Designing an antibody Fv against a bacterial response regulator

An aspartate in a surface loop marks the center of this site on the target, a bacterial two-component system response regulator. The binder is an antibody Fv. None of its variants has been made or assayed, so all structures and binding effects here are predictions.

Target sequence: MTELPIDENTPRILIVEDEPKLGQLLIDYLRAASYAPTLINHGDKVLPYVRQTPPDLILLDLMLPGTDGLTLCREIRRFSDIPIVMVTAKIEEIDRLLGLEIGADDYICKPYSPREVVARVKNHFAPL

Starting Fv: VH: QITLKESGPTLVKPTQTLTLTCTVSGFSLTRYSVHWIRQPPGKALEWLGVIRQLDTTQYNAAFMSRLTITKDNSKNQVVLTMNNMDPVDTATYYCARLDRRINALDYWGQGTLVTVSS VL: DIQMTQSPSSLSASVGDRVTITCKASQDIYKNLAWYQQKPGKAPKLLIYDASTRYTGVPDRFSGSGYGTDFTFTISSLQPEDIATYFCQQYYDFPITFGQGTKLEIK

In silico complex, binder last:
Amino acid sequence: MTELPIDENTPRILIVEDEPKLGQLLIDYLRAASYAPTLINHGDKVLPYVRQTPPDLILLDLMLPGTDGLTLCREIRRFSDIPIVMVTAKIEEIDRLLGLEIGADDYICKPYSPREVVARVKNHFAPL
Amino acid sequence: QITLKESGPTLVKPTQTLTLTCTVSGFSLTRYSVHWIRQPPGKALEWLGVIRQLDTTQYNAAFMSRLTITKDNSKNQVVLTMNNMDPVDTATYYCARLDRRINALDYWGQGTLVTVSS
Amino acid sequence: DIQMTQSPSSLSASVGDRVTITCKASQDIYKNLAWYQQKPGKAPKLLIYDASTRYTGVPDRFSGSGYGTDFTFTISSLQPEDIATYFCQQYYDFPITFGQGTKLEIK
């Protein structure tokens, strides 16, 4: 099977998720939807990557080894306007995170279907 | 044919609220952030803030108490509101688009001079 | 905030001259620097990003260099149409900050 070339205009999605099965599932679904996903599974690797290779959107898990998702969102907002979608395990955490004004653009609660995540990403890149 | 154009009043009295509209064409506000920048006569450019693709904002701390940026994606408009204008706020006001892949403001509006005086 | 100090404030040169403008950041910004041209009454135009990469359509006579805190913008052979104000901009951290500009004139 011939791999399709990566279009320069293909949206690049950074997935920050430490659970390997979920990370791979998101990669597979985002690739099938014609996005260019990259997975980082450790919080300490995120800031250098975003500064060097800025993505078009970040899916950022709250609970990460190393630097946690809350800290990462605040740090990224010191220098970047990249859309950040936070992922949390508890729906009640969303109200708390909104009250902290950390600079995230959207929130998704686990458990979620990968199709739901792709639909949310499509909305962020919709032409209309 | 990417364009941005600032419109609004050119004269504002002290204490009044300034409202400027940036009308964009040739790109989608759902794909690019828009920044507001001003330049007082004879002085350096000053960054005011940004409205992101997903409608969230970030403001320069020096202005954030009196600054609001909003947008309407379907009308291709970004609106700057600045309260309590003072003569030191006299400047040319620009809107500009950021291209995240190069991290630079690749297209600017022509600017509009706003004079604040009695 | 990161301060950007540009030198000189104004400059007169002859057609064909090599022109050099410097920009100094108050802290390490790595390569996160852009250069802009603004002609009188016109919108600013992006010339250089990432300190040294020419934006599409920008003539070869415009170049940039530098890393860290010290940056240089060069016009290798000045043309009459290059009369403008030139300014640098850092994008390492918010707030985005600009140099005060260099007004370039032809002798």

Numbering runs sequentially along each chain, and binder residues are labeled heavy or light. The central aspartate, target Asp81, accepts hydrogen bonds from heavy Ser33 and His35 and forms a salt bridge with heavy Arg100. Heavy Arg100 and Arg101 both pair with target Asp56, while the light chain meets target Arg51 and Arg78. Each mutant is compared with the parent, the best design so far, and its edits carry forward only if it comes out ahead.

1. Heavy R101E, in CDR-H3, is predicted to destabilize the complex severely. Heavy Arg101 forms a salt bridge with target Asp56, hydrogen bonds to the backbone of target Glu8 and Thr10, and rests against target Arg12 despite their like charges. The mutant cannot be placed reliably, but glutamate probably forfeits those bonds and repels Asp56.

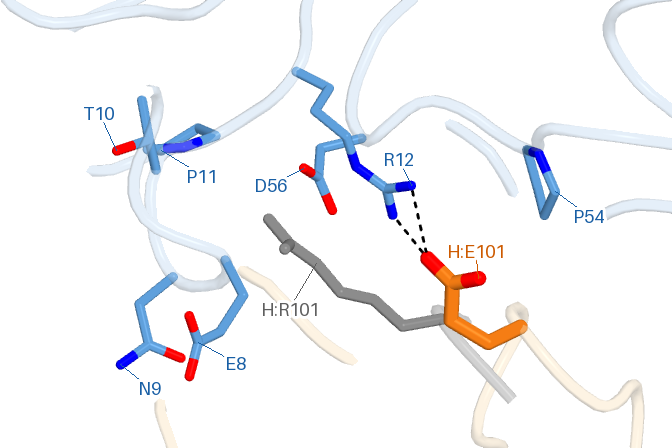
Heavy R101E near target Glu8, Thr10, Arg12 and Asp56, with the old side chain gray, the new one orange and target residues blue. In every panel, a dashed line is a polar contact in that particular model; the text counts only contacts that most of the models share.

2. Heavy R100Y, one position earlier, comes out behind in the prediction. The arginine pairs with target Asp56 and Asp81 and lies against Ile82. The tyrosine's contacts are uncertain, though its broad, rigid ring may fit this space poorly.

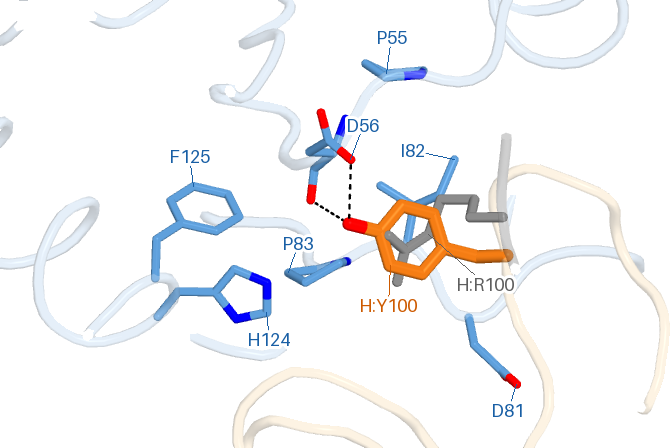
Heavy R100Y with target Asp56, Asp81 and Ile82.

3. Heavy R31I, in CDR-H1, falls far behind the parent in the prediction. Heavy Arg31 lies along target Phe125 and hydrogen bonds to its backbone. No dependable structure emerges for the mutant, but isoleucine plausibly lacks both the reach and the polar tip that this contact uses.

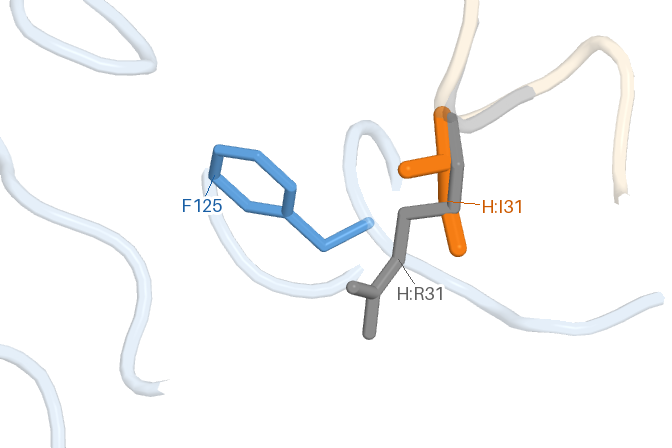
Heavy R31I laid onto the parent's pose beside target Phe125.

4. Heavy S33R, also in CDR-H1, is predicted to destabilize the complex greatly. The small serine sits directly against target Asp81 and hydrogen bonds to it. Arginine offers a complementary charge but is probably too large for the space, although the mutant's binding geometry is unresolved.

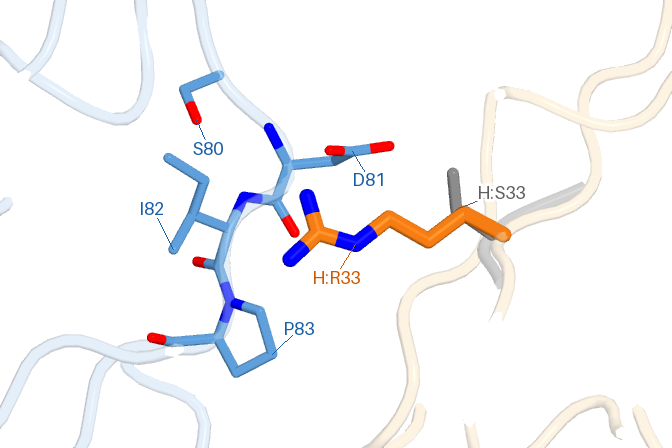
Heavy S33R laid onto the parent's pose near target Ser80, Asp81, Ile82 and Pro83.

5. Heavy T30L + light Y92H comes out far behind in the prediction. In the parent, heavy Thr30 in CDR-H1 hydrogen bonds to the backbone of target Ala126. Light Tyr92 in CDR-L3 leans on target Arg51 and bonds to it through its own backbone. With both changed and no trustworthy model of the mutant, this comparison cannot assign the loss to either edit.

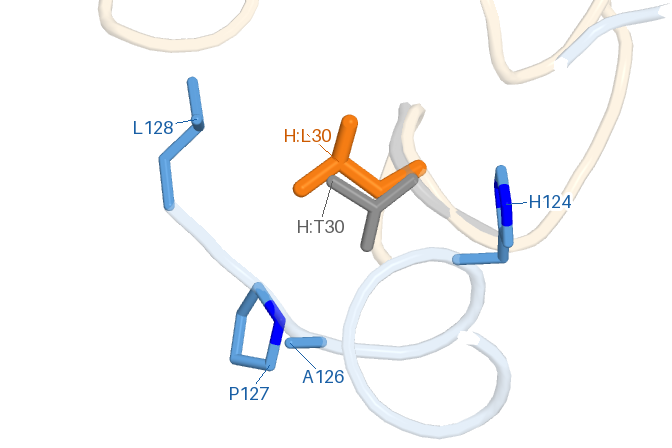
Heavy T30L with target His124, Ala126 and Leu128.

6. Heavy T30Y + heavy R31E is predicted to destabilize the complex sharply. These neighbors hold the backbone of target Ala126 and Phe125 in the parent, and their replacements cannot be positioned with confidence. Removing heavy Arg31 may be enough to explain the result, given mutant 3, but the tyrosine could also contribute.

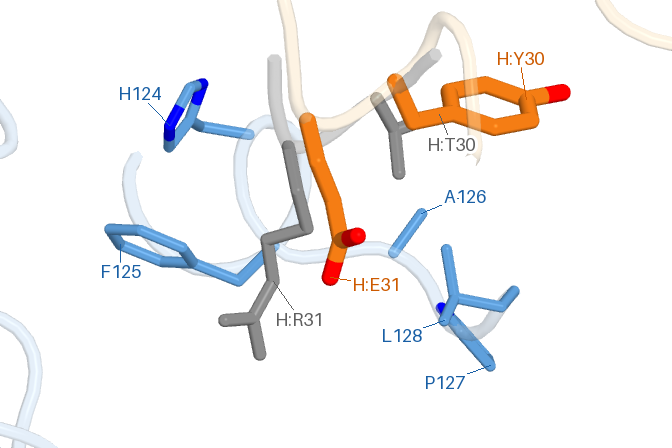
Heavy T30Y + heavy R31E near target Phe125, Ala126 and Leu128.

7. Light Y30E + light N32W, in CDR-L1, is predicted to stabilize the complex, and this mutant becomes the parent. Neither original residue keeps a steady contact with the target. Light Trp32 now lies against target Arg51 and Gln52, while light Glu30 only grazes Arg51. Elsewhere, heavy Arg100 settles against target Asp56, and heavy Thr30 loses its bond to target Ala126. An indole ring is a good partner for arginine, and a nearby negative charge may help, but the benefit belongs to the pair of edits.

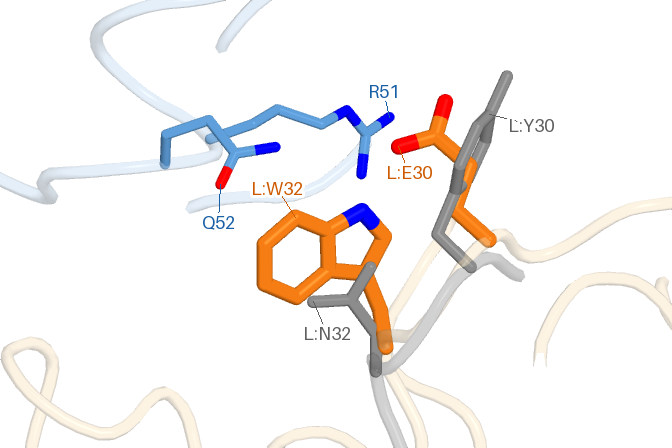
Light Y30E + light N32W with target Arg51 and Gln52.

8. Heavy N103D, in CDR-H3, trails the parent in the prediction. The asparagine brushes target Arg51 and Pro54, whereas the aspartate brushes only Pro54. Light Asp93 loses its salt bridge to target Arg51 and comes to rest on target Arg78. The added charge finds no partner, so it may pay a cost for shedding water without any return.

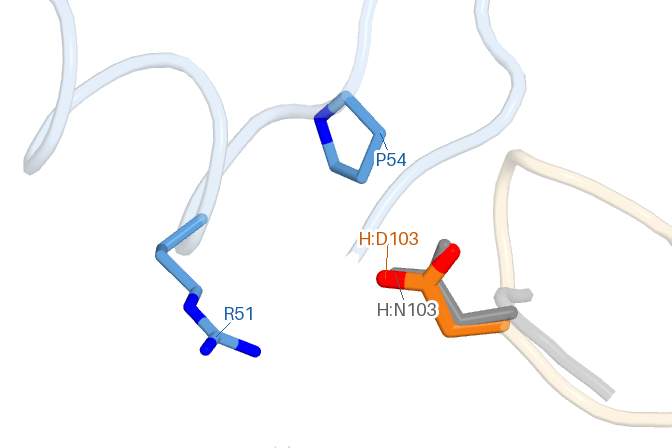
Heavy N103D near target Arg51 and Pro54.

9. Light Y91E + light F94D, in CDR-L3, comes out about level in the prediction. Light Glu91 gains a backbone hydrogen bond to target Arg51, which the tyrosine hardly reaches. Light Asp94 keeps the phenylalanine's backbone bond and packing with target Arg78 but gives up target Phe79 and Ser80. Heavy Asn103 gains a bond to the Phe79 backbone, and light Asp93 loses its salt bridge to Arg51. Gains and losses appear to cancel.

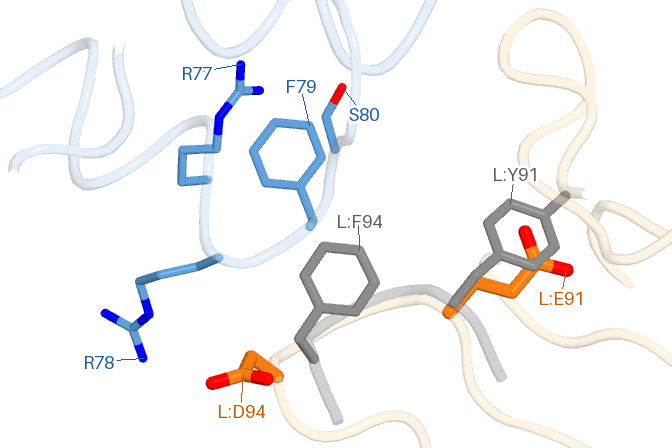
Light Y91E + light F94D with target Arg78, Phe79 and Ser80.

10. Heavy R100T is predicted to stabilize the complex greatly and is carried forward. In this parent, heavy Arg100 holds target Asp56 through a salt bridge and a backbone hydrogen bond, and touches target Ile82. Threonine gives up Asp56 and fits against target Asp81 and Ile82, while light Asp93 loses its salt bridge to target Arg51. The contacts alone do not explain so large a gain. Taken with mutant 2, it suggests that a compact side chain suits this space better than a long or bulky one.

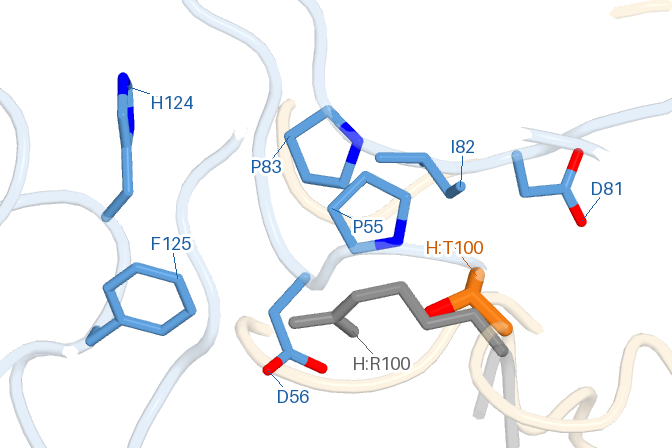
Heavy R100T with target Asp56, Asp81 and Ile82.

11. Light F94R comes out ahead in the prediction and joins the parent. The arginine preserves the backbone bond and packing with target Arg78, and trades contact with target Phe79 and Ser80 for a salt bridge to Asp81. Heavy Gln58 also regains a hydrogen bond to the backbone of target Arg77. Reaching Asp81 with a positive charge, which the aspartate in mutant 9 cannot do, is the likely advantage.

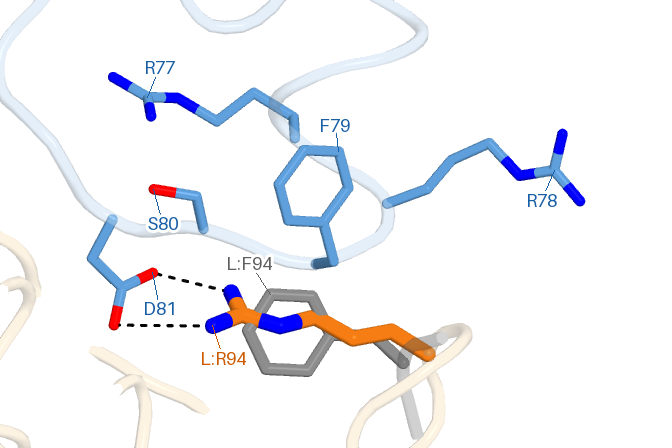
Light F94R beside target Arg78, Phe79, Ser80 and Asp81.

12. Heavy T30Q leaves predicted stability about unchanged. Heavy Thr30 now rests against target Leu128, and glutamine does the same. The longer side chain adds no interaction at this edge of the site.

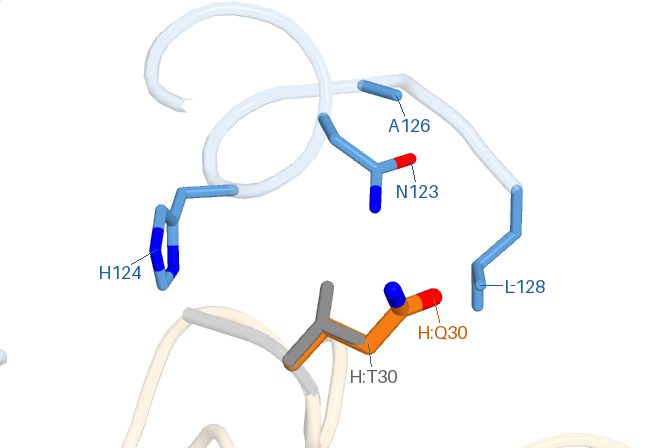
Heavy T30Q near target His124, Ala126 and Leu128.

13. Light Y91E, on its own this time, roughly ties with the parent in the prediction. Tyrosine and glutamate both make only glancing contact with target Arg51 and Phe79. Heavy Asn103 again gains a bond to the Phe79 backbone, with no clear net benefit.

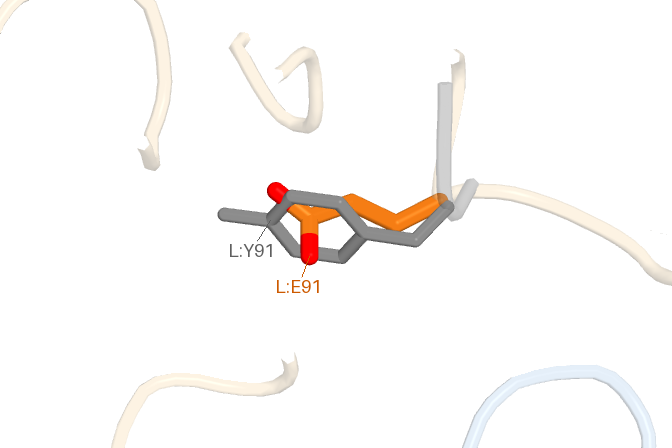
Light Y91E, with no target residue close enough to be drawn.

14. Heavy T30L + light D93L makes little difference to predicted stability. Heavy Leu30 exchanges packing on target Leu128 for faint contact with His124, Ala126 and Leu128. Light Asp93, paired with target Arg78 in this parent, gives way to a leucine that lies against the same arginine, so packing may compensate for the salt bridge. The tolerance of heavy Leu30 points toward light Y92H as the problem in mutant 5, although the parents differ.

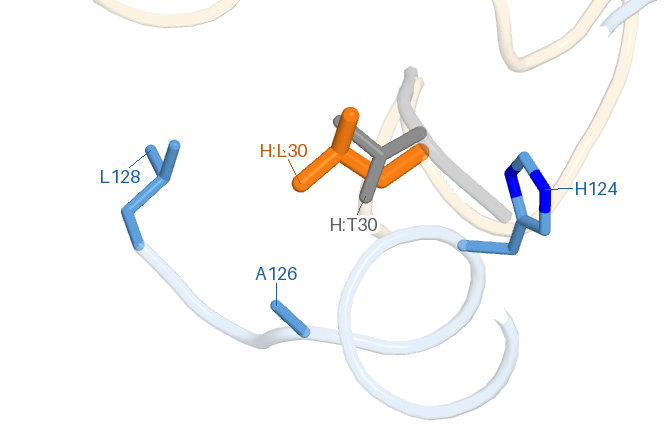
Heavy T30L beside target His124, Ala126 and Leu128.

15. Light Y92W comes out about even in the prediction. Like tyrosine, tryptophan lies against target Arg51 and bonds to it through the backbone. Either large aromatic side chain seems to supply enough surface.

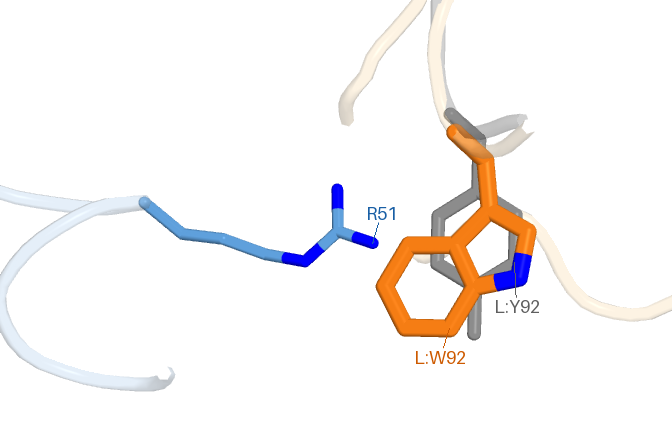
Light Y92W with target Arg51.

16. Heavy R52I + heavy L54E, in CDR-H2, is predicted to destabilize the complex. Heavy Ile52 still touches target Arg77 and Asp81 and removes a like charge near Arg77, but it loses the arginine's salt bridge to Asp81. Heavy Glu54 abandons the leucine's contact with target Asp105, perhaps through repulsion. Heavy Thr56 shifts its packing from Asp105 to target Gly103, and heavy Leu98 meets Asp81. Either edit could account for the decline.

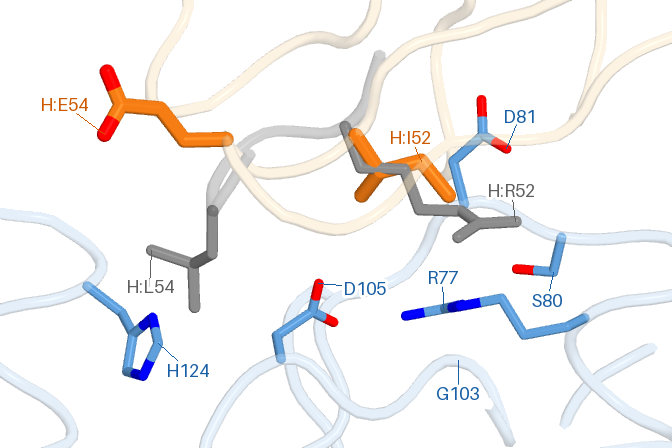
Heavy R52I + heavy L54E near target Arg77, Asp81, Gly103 and Asp105.

The best design of the series is mutant 11, which carries heavy R100T + light Y30E + light N32W + light F94R. It comes out far ahead of the start in the prediction, and its interface is modelled with confidence.

Final Fv: VH: QITLKESGPTLVKPTQTLTLTCTVSGFSLTRYSVHWIRQPPGKALEWLGVIRQLDTTQYNAAFMSRLTITKDNSKNQVVLTMNNMDPVDTATYYCARLDTRINALDYWGQGTLVTVSS VL: DIQMTQSPSSLSASVGDRVTITCKASQDIEKWLAWYQQKPGKAPKLLIYDASTRYTGVPDRFSGSGYGTDFTFTISSLQPEDIATYFCQQYYDRPITFGQGTKLEIK

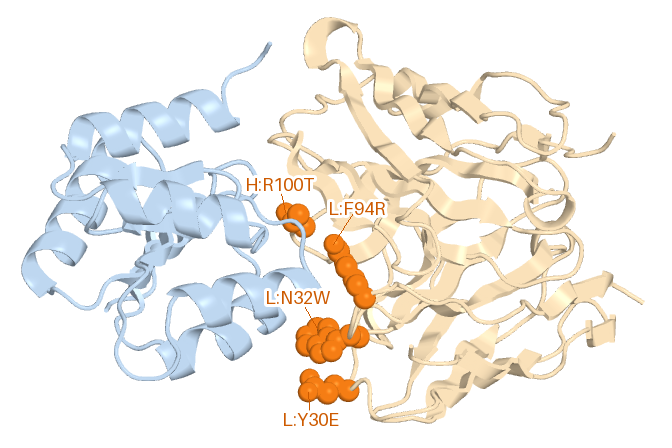
The whole final complex, with the target pale blue, the binder pale orange and the side chains that differ from the start as orange spheres.

The predictions favor a binder that surrounds target Asp81 with hydrogen bond donors at heavy 33 and 35, arginines at heavy 52 and light 94, and a compact threonine at heavy 100. Around that center, they favor arginine at heavy 101 for target Asp56 and the nearby backbone, and arginine at heavy 31 for target Phe125. Uncharged heavy Leu54 and Thr56 suit target Asp105. Target Arg51 is best served by a large aromatic residue at light 92 and by light Trp32, which is assessed only together with light Glu30.

Heavy 30, light 91 and light 93 appear to tolerate some change. The predictions argue against replacing heavy Arg31 or Arg101, placing bulky side chains at heavy 33 or 100, and adding an acid at heavy 103 or, less certainly, heavy 54. Complementary charge seems to help at this site only where the side chain also fits.